Q: What is the target, and where does the antibody sit on it?

A: It is a bacterial GIY-YIG domain-containing protein. The antibody Fv is modelled against its C-terminal helix, a neighbouring helix and a strand.

Q: Here is the target sequence: MVYFVYIIQSDKDGSYYIGYTSDLEERVERHNQGRSAFTRSKAPWKLIYQEFFSSKSEAMRRENERKRKKTRAYIDSLVRASRA

And the starting Fv, numbered sequentially along each chain: VH: EVQLVESGGGLVQPGGSLRLSCAASGFTFSNFWMNWVRQAPGKGLEWVGEIRNEVRNYTTHYAESVKGRFTISRDDSKNSLYLQMNSLKTEDTAVYYCARDGGLPRLSPDEDENKAPWGQGTTVTVSS VL: DIVMTQTPLSLSVTPGQPASISCKSSQSLQLDPDLNVVNWVLQKPGQSPQRLIYEASHRSSGVPDRFSGSGSGTDFTLKISRVEAEDVGVYYCMQVLSLPTFGQGTKLEIK

This is the structural model for those sequences.
Amino acid sequence: MVYFVYIIQSDKDGSYYIGYTSDLEERVERHNQGRSAFTRSKAPWKLIYQEFFSSKSEAMRRENERKRKKTRAYIDSLVRASRA
Amino acid sequence: EVQLVESGGGLVQPGGSLRLSCAASGFTFSNFWMNWVRQAPGKGLEWVGEIRNEVRNYTTHYAESVKGRFTISRDDSKNSLYLQMNSLKTEDTAVYYCARDGGLPRLSPDEDENKAPWGQGTTVTVSS
Amino acid sequence: DIVMTQTPLSLSVTPGQPASISCKSSQSLQLDPDLNVVNWVLQKPGQSPQRLIYEASHRSSGVPDRFSGSGSGTDFTLKISRVEAEDVGVYYCMQVLSLPTFGQGTKLEIK
Repeated sequence: MVYFVYIIQSDKDGSYYIGYTSDLEERVERHNQGRSAFTRSKAPWKLIYQEFFSSKSEAMRRENERKRKKTRAYIDSLVRASRA
Repeated sequence: EVQLVESGGGLVQPGGSLRLSCAASGFTFSNFWMNWVRQAPGKGLEWVGEIRNEVRNYTTHYAESVKGRFTISRDDSKNSLYLQMNSLKTEDTAVYYCARDGGLPRLSPDEDENKAPWGQGTTVTVSS
Repeated sequence: DIVMTQTPLSLSVTPGQPASISCKSSQSLQLDPDLNVVNWVLQKPGQSPQRLIYEASHRSSGVPDRFSGSGSGTDFTLKISRVEAEDVGVYYCMQVLSLPTFGQGTKLEIK
């Protein structure tokens, strides 16, 4: 089973949300359908970063690392590293 | 199979212009940032510039040595990346490579999409 | 710009012997405690570059386990435990923390 750590960015105000899931396309769809109060108020969202793991514990650890450091500069560096 | 194929290189006089193309296949081109990297004869690799994907508004960045003279563009419907080179100088003489990402390959369970492919290169010679 | 400095610039190795290449950056490349955004790239004679190592220490798919990367912050090392004839070429370290930059390259030859 594969797990994804992801970052989505709001088209509405440019804020971002960090999460993990085993089904990335379904989860992004749910955010855009407004299934939580935070993501509902800022839809639509676009996927700007993803990273997959074969271990749930690794994915959760990585998600926590990303959440602790979520600044625009950090996110830009992370996306650049994954896309360069 | 994931492939990048550059074309459009040739001999150009200083001050001239040239347009390079990079044809991509075997992966979802529109998902990726794309890069141009060059290598002067007998020298090392030099990053030239990048173009981001649609979700990052196709934003471009350039090495200082080419800023204002080179323009990167892409056409996602044709799986193609372009480098427009104007006001060429002799120091622009190099083999030019297009490259897809070189960082974190954990983008997909599909191993082919997580490779960091480089094209074969196309040669640009700027001399009088 | 972040400067990447490689040493040595050239080395000649007897087959079966180890090799080690150093790369130092002008700024820390540590994005997270366990994430250093450094790649190692090999260009074999007459070929395009190919990535060997990403995140300082992870081998790309298909790269033999005799290649290993290590380091953190500003100091990084690529090691080949037993050099083979197919390993000849030029090795580059590359940072992707900001606008990418490469080291000067290290030419590896068999003697």

What kind of evidence is there?

A: Every structure and binding effect here comes from computation rather than experiment.

Q: What do VH R56T and VL V96I do together?

A: VH R56, in CDR-H2, lies against target I48 and forms a salt bridge with D76, while VL V96, in CDR-L3, grazes target S77, R80 and A81. Predicted binding is about unchanged, so the start remains the working design. T56 keeps the I48 contact and I96 meets target A84, suggesting that the salt bridge is dispensable.

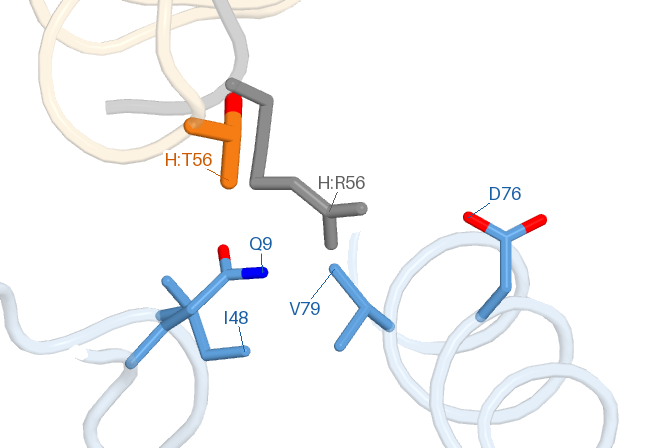
VH R56T near target I48 and D76, with the old side chain gray, the new one orange and target residues blue. The close-ups each come from a single predicted structure, whose polar contacts are dashed; a bond that most other predictions lack is treated as absent in the text.

Q: What about VH P105W with VH L107M, in CDR-H3?

A: P105 has no steady contact, and L107 only brushes target Q50, F52 and S82. The design underperforms in silico and is dropped. It has no reliable placement on the target, so contacts cannot explain why.

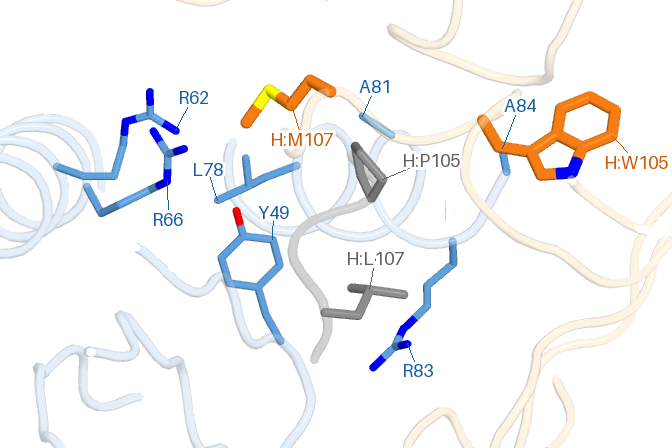
VH P105W and L107M, overlaid on the earlier pose near target Y49, A81 and R83.

Q: And VH R56F?

A: This again replaces the arginine touching target I48 and D76. It is expected to enhance affinity greatly, and enters the working design. F56 rests against target I48 and V79, a hydrophobic patch that probably suits a ring better than arginine or threonine. Elsewhere, VH D101 gains a salt bridge with target R83, and VL N39 and R51 hydrogen-bond to the backbone of target A84.

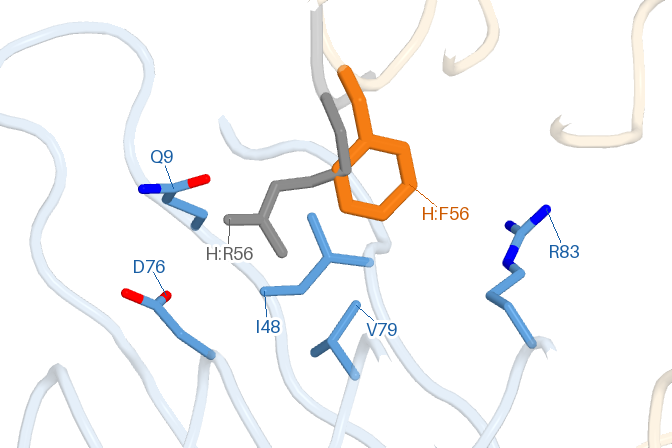
VH R56F beside target I48, D76 and V79.

Q: How does VH R106W fare?

A: In CDR-H3, R106 pairs with target E51 and shares a backbone hydrogen bond with F52, though it lies near the like-charged R62. The mutant is a poorer predicted binder, so arginine stays. W106 touches target Y49 and hydrogen-bonds to Q50, which apparently cannot repay the lost bonds and the loss of VH L107's packing.

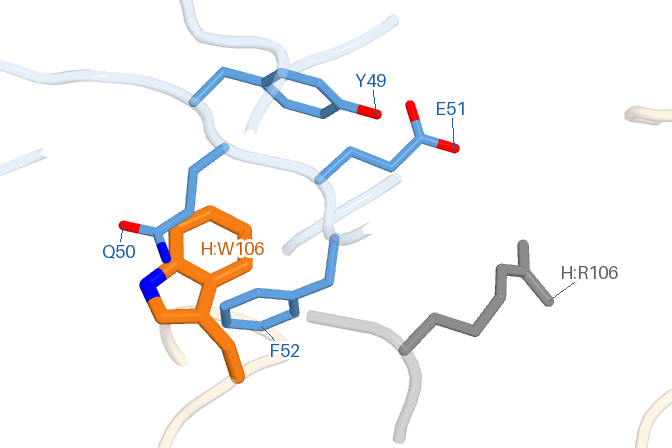
VH R106W along target Y49 to F52, with the old binder overlaid on the new pose.

Q: What happens with VH R52E and VL V37I?

A: VH R52, in CDR-H2, sits near the similarly positive target R80, and VL V37, in CDR-L1, touches target A81. This is expected to be a much weaker binder, and neither mutation is kept. E52 hardly reaches R80, so the charge reversal earns no salt bridge. I37 still touches A81, but VL V96 no longer does. Either mutation could be responsible.

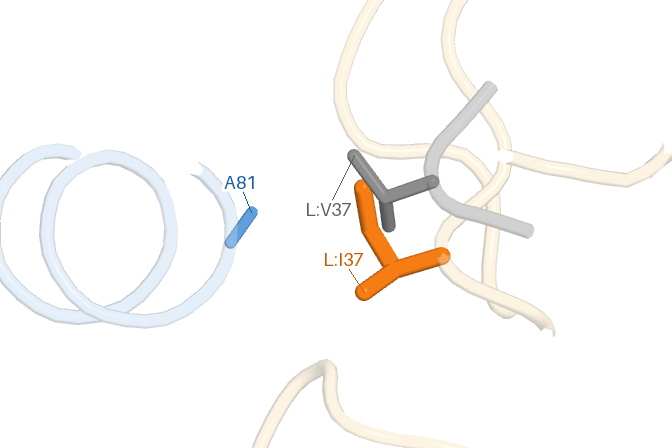
VL V37I next to target A81.

Q: And VH V55Y with VL L99Y?

A: VH V55, in CDR-H2, contacts target K46 through packing and a backbone hydrogen bond, and VL L99, in CDR-L3, skims target R80. The pair underperforms badly in silico and is set aside. Y55 still touches K46 and Y99 adds little, while the pose shifts and VH N31, D101 and R106 lose contacts. The added bulk may be hard to accommodate.

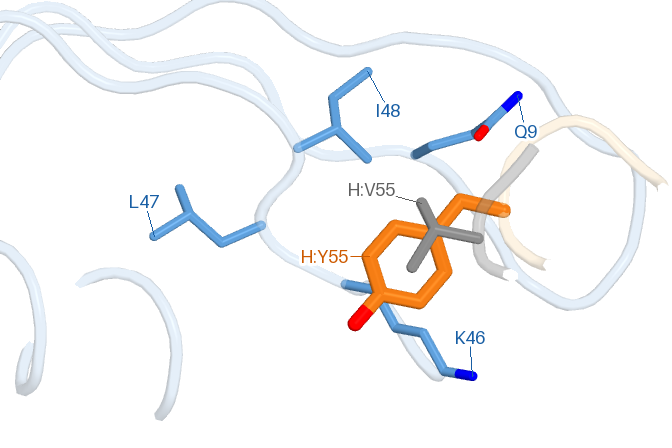
VH V55Y near target K46, L47 and I48, with the old binder overlaid on the new pose.

Q: What of VH D101Y with VL D32I?

A: Both aspartates form salt bridges, VH D101 in CDR-H3 with target R83 and VL D32 in CDR-L1 with target R66. D32 also hydrogen-bonds to target Y74. The mutations are expected to reduce affinity sharply and are rejected. No trustworthy pose emerges, so blaming the lost polar contacts is only a guess.

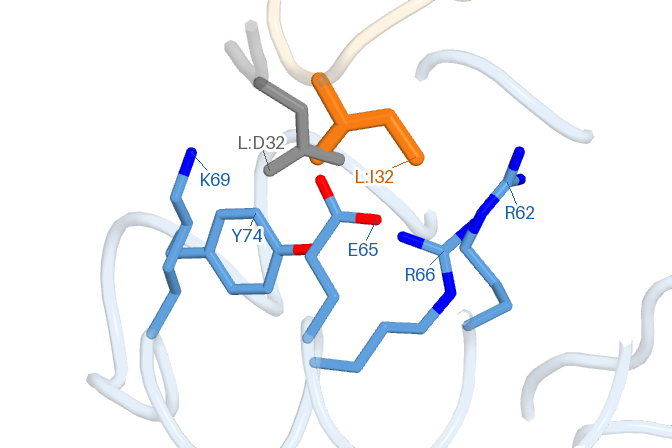
VL D32I among target E65, R66, K69 and Y74.

Q: Suppose VH R52E comes with VL L31Y?

A: VH R52 is near target R80. VL L31, in CDR-L1, nestles against target Y74, S77 and L78, with a backbone hydrogen bond to K69. This is a far poorer predicted binder, and the working design stands. Its placement is uncertain, and although both designs containing R52E fare badly, neither isolates it.

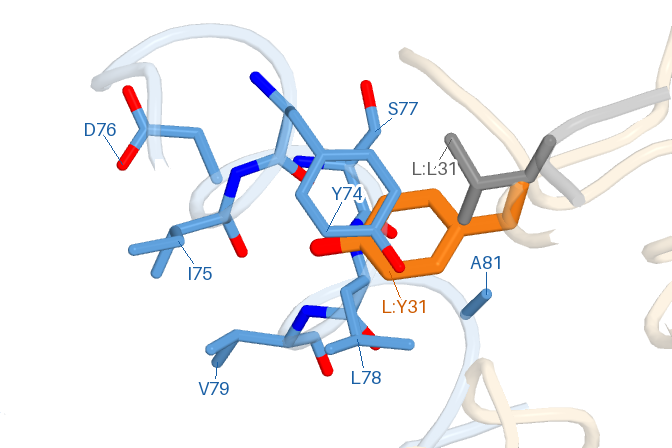
VL L31Y, overlaid on the earlier pose near target Y74, S77 and L78.

Q: How about VL V96E and VL L99V?

A: V96 now lies against target A81 and A84, while L99 just reaches target R80. The design falls far short in silico and is discarded. There is no dependable pose to inspect, though a charge beside two alanines is plausibly costly.

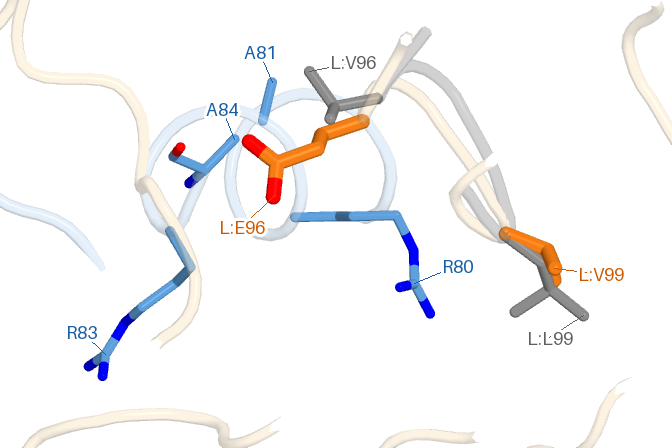
VL V96E and L99V, overlaid on the earlier pose near target R80, A81 and A84.

Q: What do VH D101L and VH L107F do?

A: D101 has its salt bridge with target R83, and L107 now contacts target Y49, E51 and S82. The pair outperforms in silico and becomes part of the working design. L101 makes a backbone hydrogen bond with target A84, and F107 makes one with target Q50 while lying against Q50 and R83. VH W33 and F56 gain contacts at the target's C-terminus as VL N39 and R51 lose theirs. The new contacts seem to outweigh the salt bridge, but neither mutation can be credited alone.

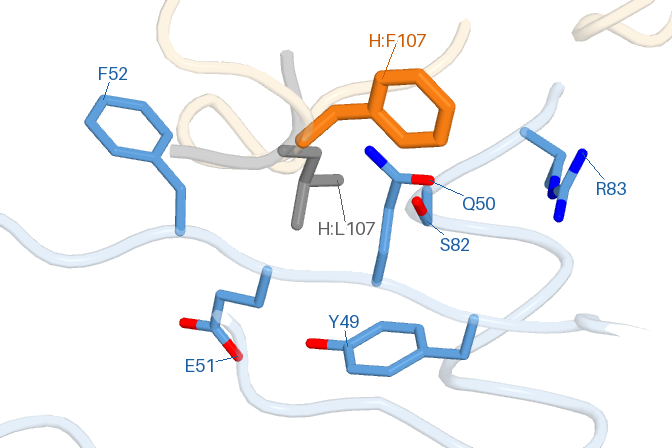
VH L107F near target Y49, Q50, E51 and R83.

Q: And VH G102A?

A: This CDR-H3 glycine shares a backbone hydrogen bond with target A84. The mutant is a better predicted binder and is the new working design. A102 keeps that bond, while VH V55 loses its bond to target K46. The contacts do not explain the gain; alanine may steady the loop.

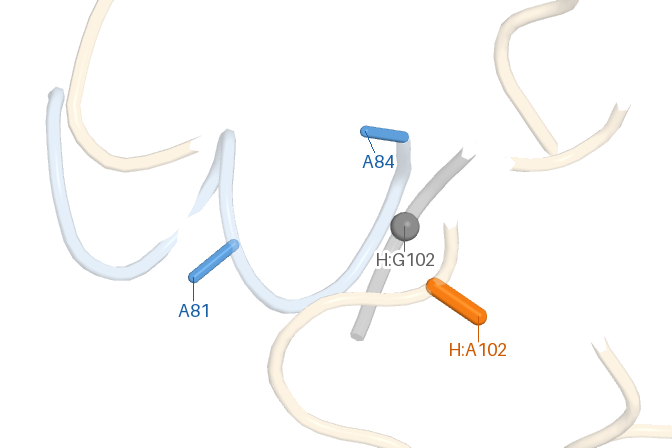
VH G102A beside target A81 and A84.

Q: What about VH L101F?

A: L101 holds target A84 through its backbone. The mutation is expected to reduce affinity, so leucine stays. F101 keeps the bond, but VH G103 and L104 lose their backbone bonds to target A81, suggesting that the ring disturbs the loop.

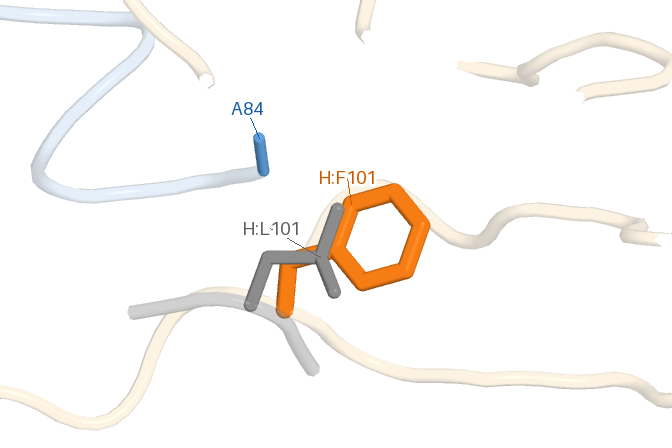
VH L101F next to target A84.

Q: How do VH N31D and VH F107D fare?

A: N31, in CDR-H1, has a backbone hydrogen bond to target R83, and F107 lies against target Q50 and R83. A much weaker binder is expected, and both are dropped. D31 retains only glancing contact, and D107 sits against the negative target E51. Repulsion and lost aromatic packing probably contribute.

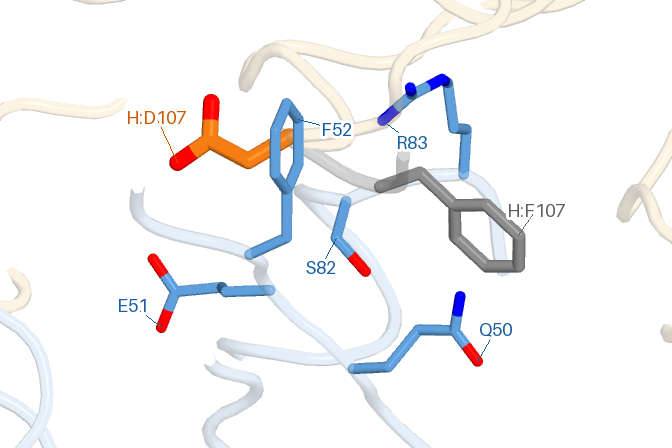
VH F107D near target Q50, E51 and R83.

Q: And VH V55D with VL V96T?

A: These valines touch target K46 and A84, respectively. The design underperforms heavily in silico and is not kept. D55 gains a salt bridge with target R83, but T96 only skims target R80 and A81. The ion pair may not compensate for lost nonpolar contact.

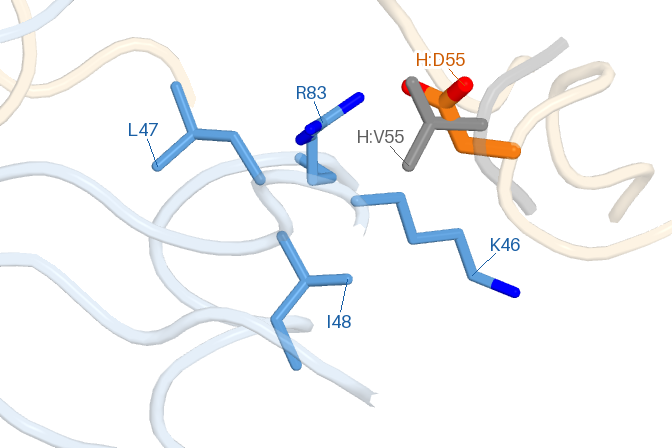
VH V55D among target K46, I48 and R83.

Q: What does VH R100F do?

A: R100, in CDR-H3, makes only marginal contact with target A84. The mutant is a poorer predicted binder, so arginine remains. F100 is just as peripheral, and VH A102 loses its backbone bond to A84, hinting that R100 supports the loop's shape.

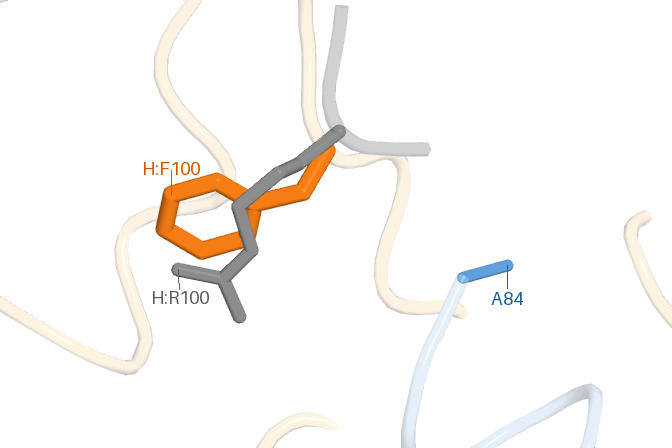
VH R100F near target A84.

Q: What about VL V96L?

A: V96 rests against target A84. This mutation is expected to reduce affinity greatly and is rejected. L96 only brushes the helix, and VH F56, G103 and L104 lose contacts. Since isoleucine appears tolerated in an earlier pair, the position may need a nonpolar, beta-branched side chain.

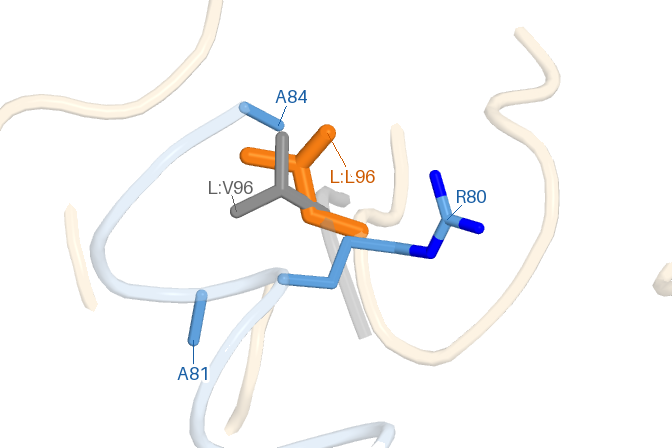
VL V96L beside target R80, A81 and A84.

Q: And VL L31F?

A: L31 sits against target Y74, S77 and L78 and bonds to K69. The design underperforms in silico, so leucine is retained. F31 keeps those contacts, but VL D32 loses its packing against target Y74, as does VH L104 against target Y49. The ring may crowd its neighbours.

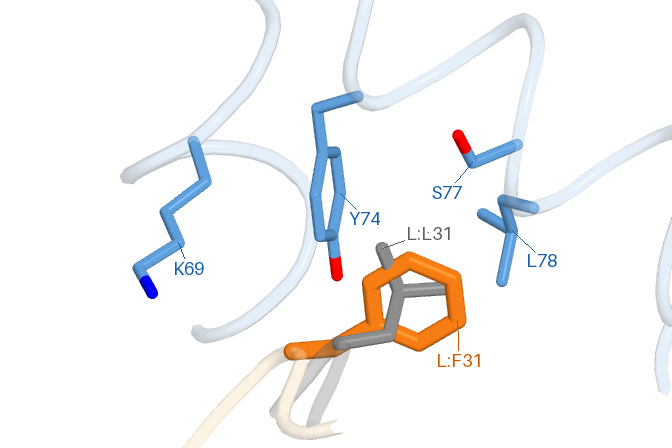
VL L31F among target K69, Y74, S77 and L78.

Q: Which design is best overall?

A: The one carrying VH R56F, D101L, G102A and L107F, with VL unchanged. It is expected to be a much stronger binder than the start, and its interface is modelled with confidence.

Its sequence is: VH: EVQLVESGGGLVQPGGSLRLSCAASGFTFSNFWMNWVRQAPGKGLEWVGEIRNEVFNYTTHYAESVKGRFTISRDDSKNSLYLQMNSLKTEDTAVYYCARLAGLPRFSPDEDENKAPWGQGTTVTVSS VL: DIVMTQTPLSLSVTPGQPASISCKSSQSLQLDPDLNVVNWVLQKPGQSPQRLIYEASHRSSGVPDRFSGSGSGTDFTLKISRVEAEDVGVYYCMQVLSLPTFGQGTKLEIK

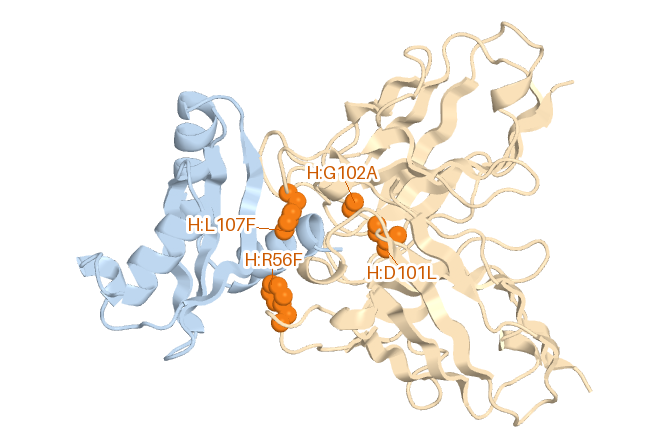
The whole final complex, with the target pale blue, the binder pale orange and side chains that differ from the start as orange spheres.

Q: What does this target want from a binder?

A: The predictions favor an aromatic ring at VH 56, against target I48, V79 and R83. In CDR-H3 they favor VH L101 together with F107, alanine at 102, and R106 paired with target E51, in a loop whose backbone bonds to target A81 and A84. VH W33 and E50 also hold the C-terminal helix, E50 through a salt bridge with target R80. On VL, they favor leucine at 31 against target Y74 and L78, and valine at 96 against target A84, with VL D32 retained between target R66 and K69.

They disfavor phenylalanine at VH 100, VH 101 or VL 31, tryptophan at VH 106 and leucine at VL 96. Acidic residues at VH 31, 52, 55 or 107, or at VL 96, also look risky, though that evidence comes only from paired mutations.